# Fitting a helical minibinder to an archaeal adenylyltransferase

The surface this binder covers on archaeal nicotinamide-nucleotide adenylyltransferase consists of exposed strands flanked by helices and loops. It is largely hydrophobic, with charged side chains and open backbone around the edges. An 88-residue minibinder lays two helices across it.

Target sequence: MIGVYIGRFQPFHLGHLEAVKYALSQVDFLYIIIGSAEKSHEFQNPFTIGERINMIKMSLEEEGIDCKRYMLLPLADVSSHALWTYHLDLLVKDYDVVFTNDPLTKRLFNERRIKVIEVPLKNREILSGTEIRRRMVKGEEWQSLVPKSVANYLFKIKGDERVKALYK

Starting binder: DDFWIEQYEFAIEQLDKVIELAEDVLKDDDDDDDDDLKFFSNKAFSFTIKFPQIYEHLDDDIRDKAIKIFKKKYKKLKKLIKELKRRR

Structure prediction before any mutation:
């Protein structure tokens, strides 16, 4: 069984890690699709695709997840919102199920009669890219919301300083 | 092993289709090339991310051949993208 998990990962956080672990408990192989791959250095999308790939790889290695069980695939935005799920079909060979809690993504795949599974998430109110970026701007503690390897990586690249500078 | 060989074969097939499409676009001199350039550039980048994740799971002798084939085809795609840029 092959699954798909889609996110922007700006940055990759503990909620994303739990979603990946849940998906891998249900499938043999997981395509991890990194959306808006072309966007960076804006407040809503501060990190480049290469930086986001590094965060995911470091986190999954830290968690002991076998790299034979997943593939990271960038997907650039398309002008036709209704058709972006078909662009996924050009990127991956096969898949059986999509893991997402995003209502629009659920609707688009359900309209194609593709199975969608919602991921049970804890602490959704604080485990979000929006909240993490808000904390970076305000100088509030954010490191506990991301995997340790991600926190170390973000410190190395001065990622919180970048986010703060991009705000206004 | 069969899974990763199938992944490699699929990825090469997709790369060949993208190359063929780029060749077709270049034959039509009256196209507006800005959207085409973005499409091909994004595809080229995606292949540089995808293929290494496949190679690392192939047997060594297969991997070396697979890398050589990809590099040749990728270089061809990059040349076509460069030609598309000149038409702008």
């Amino acid at each position: 069984m092959i699954g798909v998990y889609i996110g922007r990962f700006q940055p990759f956080h503990l909620g994303h890690l739990e979603a990946v672990k849940y998906a891998l408990s249900q499938v043999d192989f997981l395509y991890i699709i990194i959306g808006s791959a072309e966007k960076s250095h804006e407040f809503q999308n501060p990190f480049t695709i290469g930086e986001r790939i590094n965060m995911i790889k470091m986190s999954l290695e830290e968690e002991g997840i076998d790299c034979k069980r997943y593939m990271l695939l960038p997907l650039a935005d398309v002008s036709s919102h209704a058709l972006w799920t078909y662009h996924l079909d050009l990127l991956v060979k096969d898949y059986d199920v999509v893991f997402t809690n995003d209502p629009l993504t659920k609707r688009l795949f359900n309209e194609r009669r593709i199975k969608v599974i919602e991921v049970p998430l804890k602490n959704r109110e604080i485990l979000s890219g929006t909240e993490i970026r808000r904390r970076m701007v305000k100088g509030e503690e954010w490191q506990s919301l991301v995997p340790k390897s991600v926190a170390n990586y973000l410190f190395k690249i001065k990622g919180d300083e970048r986010v703060k500078a991009l705000y206004k | 092993d069969d899974f990763w060989i199938e992944q490699y074969e699929f990825a090469i097939e997709q790369l060949d289709k993208v190359i063929e499409l780029a060749e077709d676009v270049l034959k039509d001199d009256d196209d507006d090339d800005d959207d085409d350039l973005k499409f091909f550039s994004n595809k080229a980048f995606s292949f540089t991310i995808k293929f290494p994740q496949i190679y690392e799971h192939l047997d060594d002798d297969i991997r070396d051949k697979a890398i050589k084939i990809f590099k040749k085809k990728y270089k061809k795609l990059k040349k076509l993208i460069k030609e598309l840029k000149r038409r702008r």

All structures and binding outcomes here are computational predictions, not experimental measurements. Each mutant is built from, and compared with, the working design, the best binder up to that point.

## 1. Binder positions 7 and 10

With arginine in place of Gln7 and tyrosine in place of Phe10, the mutant scores level with the starting design, which stays. Arg7 keeps the hydrogen bond to target Tyr31 and trades contact with target Met71 for a salt bridge to Asp94. Tyr10 gives up target Leu91 but bonds to the backbone of Asp89. The gains and losses may cancel.

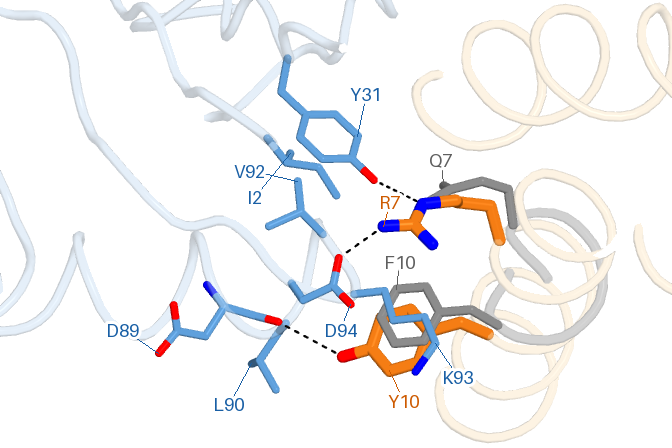
Arginine in place of Gln7 and tyrosine in place of Phe10 near target Tyr31, Asp89 and Asp94, with old side chains gray, new ones orange and target residues blue. These views use one predicted model apiece and draw its polar contacts as dashes; the text counts only contacts that most of the models share.

## 2. Binder positions 3 and 10

Tyrosine in place of Phe3 and glutamate in place of Phe10 are expected to hurt, and are dropped. Tyr3 still rests on target Phe29. Glu10, however, loses the phenyl ring's contacts with target Leu91 and Val92 and brings a negative charge close to Asp94, making it the likelier cause.

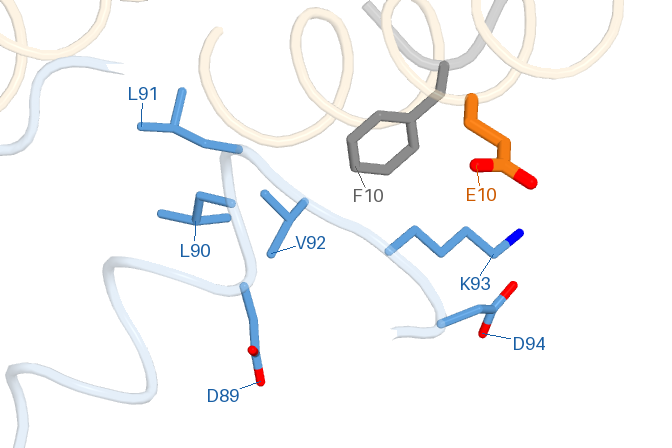
Glutamate in place of Phe10, with target Leu91, Val92, Lys93 and Asp94.

## 3. Binder positions 10 and 50

Histidine in place of Phe10 and arginine in place of Lys50 make no clear difference to predicted binding, so the working design stands. His10 loses target Leu91 but stays against Val92 and Lys93, bonding to the latter's backbone. Arg50 preserves the lysine's hydrogen bond to the target's Leu91 backbone while letting go of Met71.

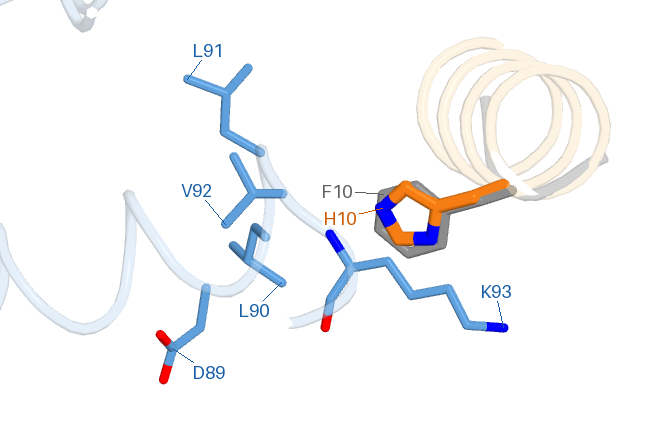
Histidine in place of Phe10, with target Leu91, Val92 and Lys93.

## 4. Binder positions 7 and 57

A mutant with tyrosine in place of Gln7 and isoleucine in place of His57 scores far below the working design and is discarded. Both new side chains still touch the target, but the hydrogen bonds are gone: position 7's to target Tyr31 and position 57's to the Cys67 backbone. Either loss could matter.

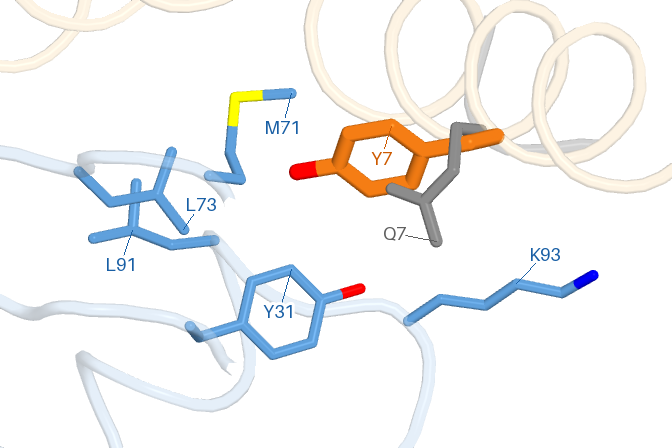
Tyrosine in place of Gln7, with target Tyr31 and Met71.

## 5. Binder positions 3 and 49

Given asparagine in place of Phe3 and glutamate in place of Ile49, the binder is predicted to bind much worse, and neither is kept. The model cannot place it reliably, so its contacts are unknown. The old side chains cover target Phe29, Ile53 and Pro74, nonpolar partners that probably suit polar replacements poorly.

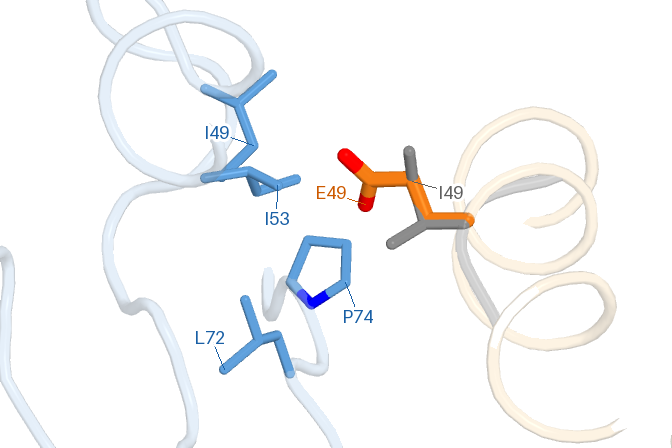
Glutamate in place of Ile49, overlaid on the earlier design's pose beside target Ile53 and Pro74.

## 6. Binder positions 6 and 53

Lysine in place of Glu6 and asparagine in place of Gln53 score far below the working design and are set aside. Again there is no trustworthy binding arrangement. Gln53 lies on target Met71 and bonds to the Leu72 backbone, which the shorter asparagine may fail to reach. Glu6 only grazes target Lys93, though a positive charge there could also be unwelcome.

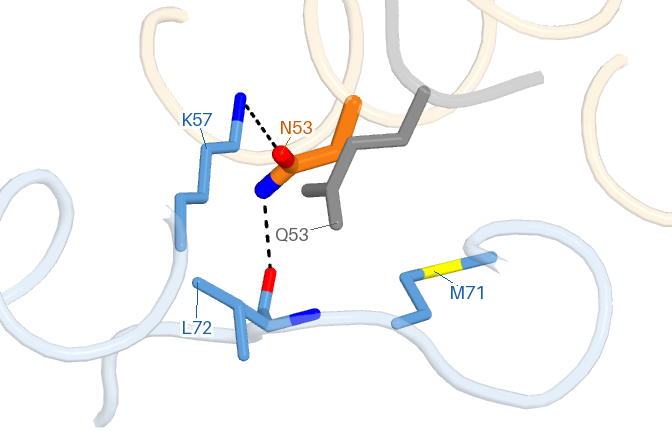
Asparagine in place of Gln53, with target Met71 and Leu72.

## 7. Binder positions 7 and 43

With arginine in place of Gln7 and methionine in place of Lys43, the mutant is predicted to bind better and becomes the working design. Arg7 again pairs with target Tyr31 and Asp94. Whereas Lys43 has no lasting partner, Met43 lays its nonpolar chain on target Leu90 and Leu91. The binder's Gln14 and Phe39 also reach Leu90. Since Arg7 brings no net gain in mutant 1, methionine may be the main contributor, though it is never tested alone.

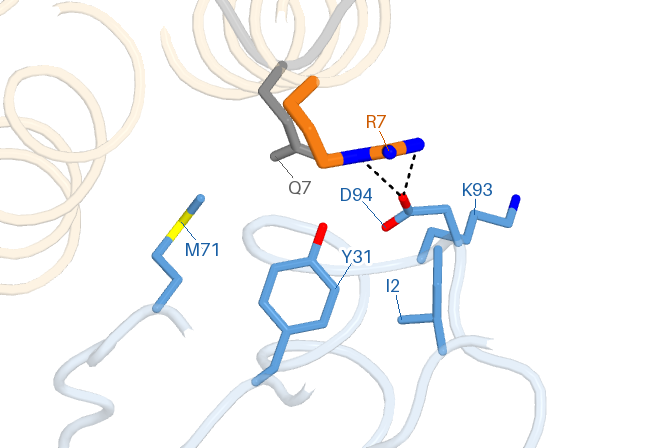
Arginine in place of Gln7, with target Tyr31, Met71 and Asp94.

## 8. Binder positions 46 and 50

Alanine in place of Ser46 and alanine in place of Lys50 are expected to help, and both are carried forward. Hydrogen bonds to the target's backbone at Pro74 and Leu91 disappear. Ala46 still nestles against those residues, while Ala50 only brushes target Met71 and Leu73. Removing polar groups from this greasy patch may outweigh the lost bonds, and the binder's Phe10 gains contact with target Leu90 and Leu91.

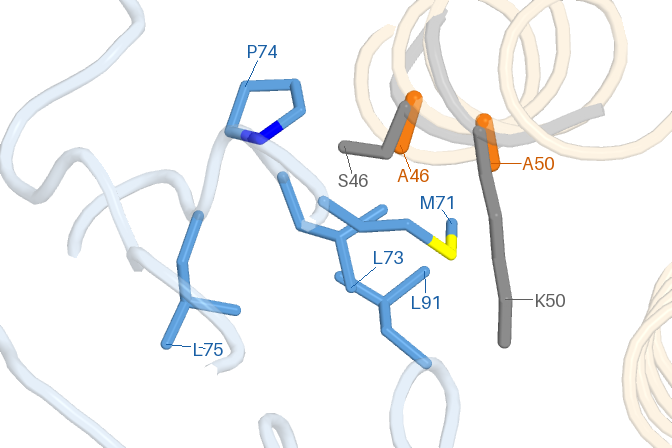
Alanines in place of Ser46 and Lys50, with target Met71, Leu73, Pro74 and Leu91.

## 9. Binder positions 46 and 56

Isoleucine in place of Ala46 and aspartate in place of Glu56 score below the working design and are rejected. Ile46 touches the same target residues as alanine, Pro74 and Leu91, while Asp56 loses a marginal contact with target Cys67. Binder residues 7, 14 and 42 also lose contacts, hinting that the branched isoleucine props the surfaces apart.

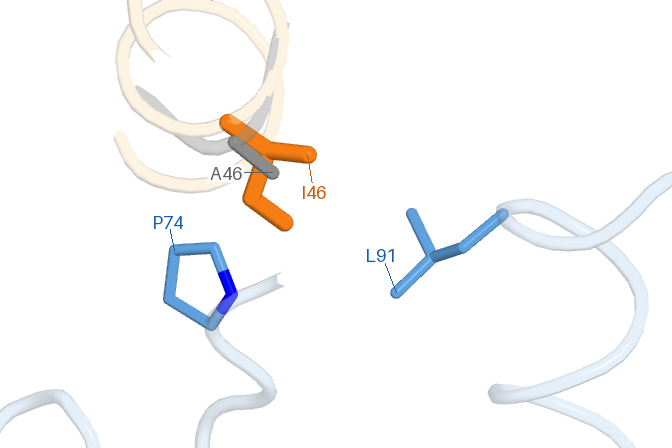
Isoleucine in place of Ala46, with target Pro74 and Leu91.

## 10. Binder positions 6 and 42

Aspartate in place of Glu6 and serine in place of Asn42 leave predicted binding about the same and are not adopted. Asp6 remains at the fringe of target Lys93. The smaller Ser42 withdraws somewhat from target Ala76, while binder Lys38 gains a salt bridge to target Glu38, possibly compensating.

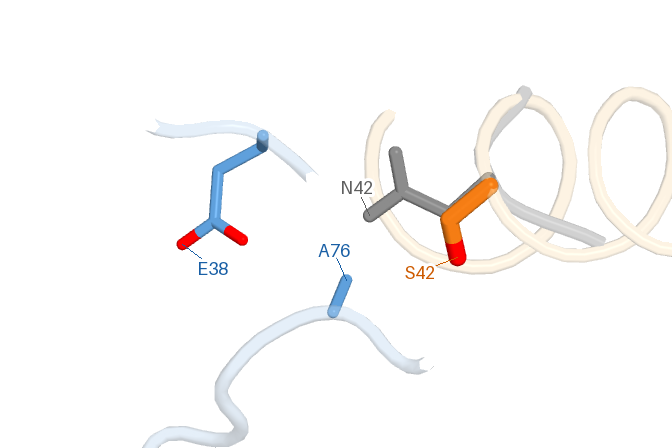
Serine in place of Asn42, with target Glu38 and Ala76.

## 11. Binder positions 6 and 39

With phenylalanine in place of Glu6 and tyrosine in place of Phe39, the mutant is predicted to bind much worse and is discarded. Tyr39 keeps the old ring's contacts with target His87 and Leu90. Phe6 sets a hydrophobic ring against the target's charged Asp94, and the binder's Arg7 and Phe10 lose touch with target Lys93 and Leu90, respectively. The new ring at position 6 may disturb how the first helix sits.

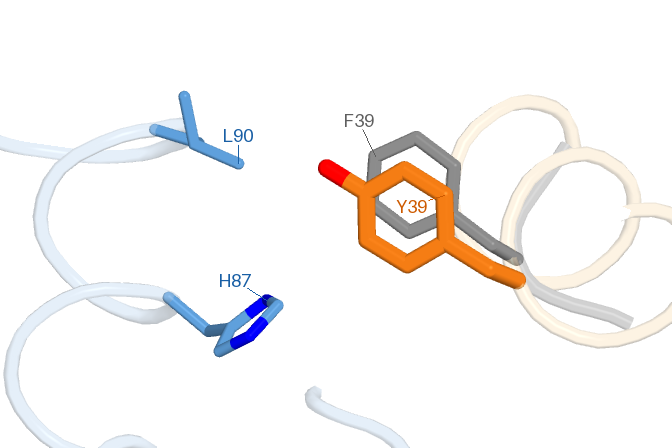
Tyrosine in place of Phe39, with target His87 and Leu90.

## 12. Binder positions 14 and 21

Serine in place of Gln14 and glutamate in place of Leu21 score above the working design, and this mutant takes over. Ser14 keeps glutamine's contact with target Leu90 and adds a hydrogen bond to its backbone. Glu21 accepts a hydrogen bond from target Tyr86, where leucine has no stable partner. Both plausibly secure the first helix against the target's helix.

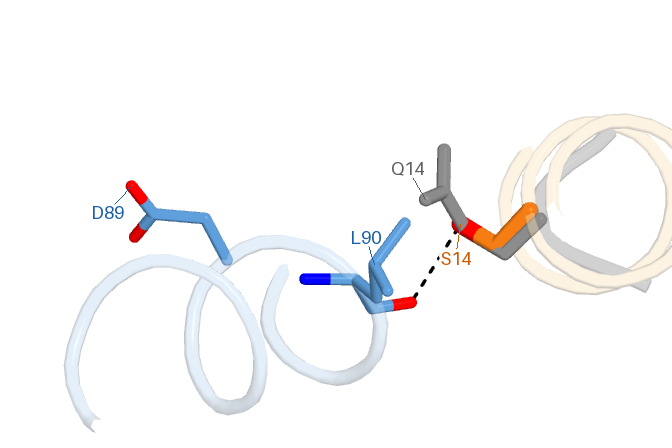
Serine in place of Gln14, with target Asp89 and Leu90.

## 13. Binder positions 14 and 42

Tryptophan in place of Ser14 and methionine in place of Asn42 are expected to hurt badly, so neither stays. Met42 extends beyond target Ala76 to Ala37 and Glu38, but Trp14 loses the bond to the Leu90 backbone. Binder Glu21 also lets go of target Tyr86, and binder Met43 and Ala46 leave target Leu91. The added bulk seems to pry the core contacts loose.

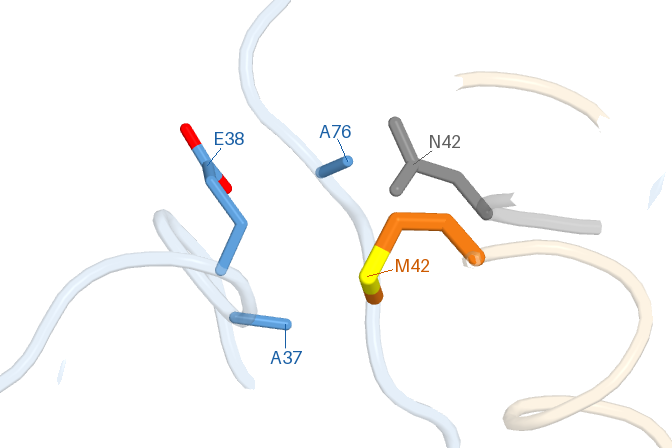
Methionine in place of Asn42, with target Ala37, Glu38 and Ala76.

## 14. Binder positions 7 and 10

A mutant with valine in place of Arg7 and lysine in place of Phe10 is predicted to bind worse and is dropped. Valine cannot make arginine's hydrogen bonds to target Tyr31 and the Lys93 backbone. Lys10 forms a salt bridge with target Asp94 but abandons Leu90, Leu91 and Val92. The charge pair apparently cannot repay these losses.

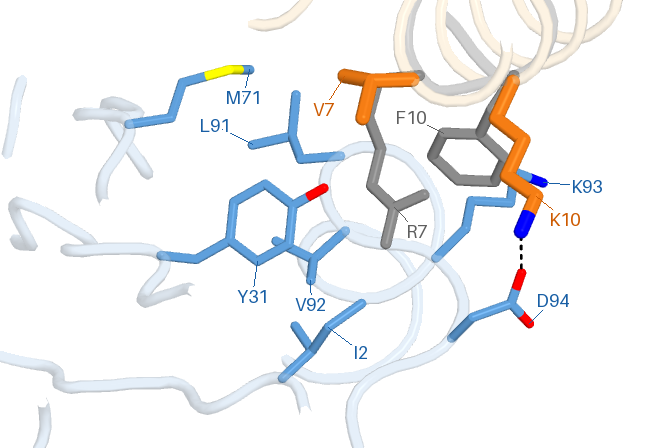
Valine in place of Arg7 and lysine in place of Phe10, with target Tyr31, Leu91, Val92 and Asp94.

## 15. Binder positions 6 and 39

Isoleucine in place of Glu6 and tyrosine in place of Phe39 score on a par with the working design, which is retained. Ile6 stays clear of the target. Tyr39 holds target His87 and Leu90 but loses Tyr86, which binder Lys17 now touches. Tyrosine's acceptability here points toward Phe6 as the problem in mutant 11, although the surrounding sequence differs.

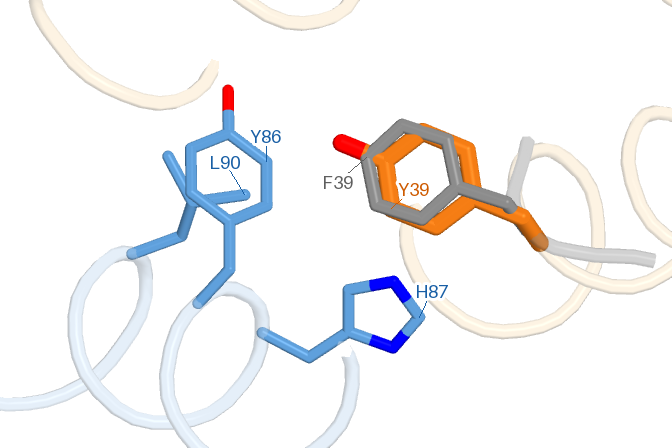
Tyrosine in place of Phe39, with target Tyr86, His87 and Leu90.

## 16. Binder positions 43 and 45

Leucine in place of Met43 and leucine in place of Phe45 have little predicted effect and are not kept. Leu43 retains target Leu90 but loses Leu91. Leu45 leaves target Pro74 and only skims target Ile49. The thinner contacts do not explain the tie, though both sites remain hydrophobic.

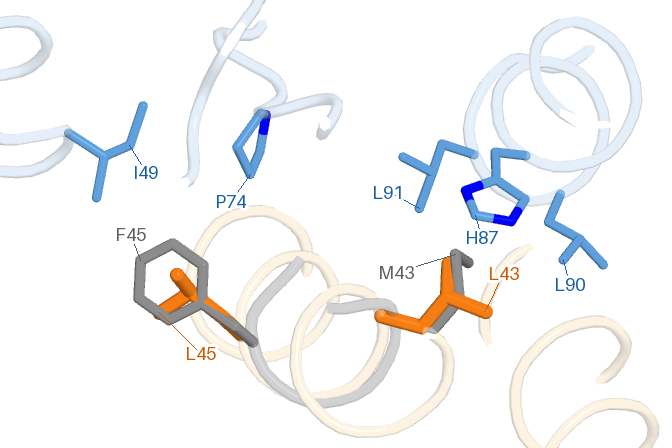
Leucines in place of Met43 and Phe45, with target Ile49, Pro74, Leu90 and Leu91.

## The resulting design

The best design is mutant 12, carrying Arg7, Ser14, Glu21, Met43, Ala46 and Ala50. It scores far above the starting binder, and its interface is modelled with confidence.

Final binder: DDFWIERYEFAIESLDKVIEEAEDVLKDDDDDDDDDLKFFSNMAFAFTIAFPQIYEHLDDDIRDKAIKIFKKKYKKLKKLIKELKRRR

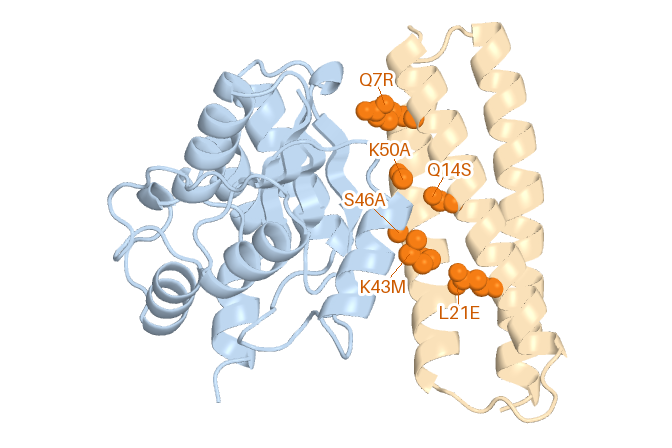
The final complex, with the target pale blue, the binder pale orange and side chains that differ from the start as orange spheres.

## What this target wants

Because replacements come in pairs, preferences at single positions are inferences. The predictions favor hydrophobic cover over target Leu90 and Leu91, supplied by rings at binder positions 10 and 39 and methionine or leucine at 43. Small alanines suit binder positions 46 and 50. The binder's Phe3 and Trp4 cover target Phe29, its Ile54 meets target Met71, and its Phe45 and Ile49 lie against target Pro74.

Around this core, the predictions favor polar side chains that reach specific partners: binder Arg7 to target Tyr31, Ser14 to the target's Leu90 backbone, Glu21 to target Tyr86 and Gln53 to the target's Leu72 backbone.

They disfavor either charge at binder position 10, bulk at 14 or 46, phenylalanine at 6, and replacements that forfeit position 7's hydrogen bond. Putting polar residues at binder positions 3 and 49 together also looks costly, and shortening Gln53 looks risky.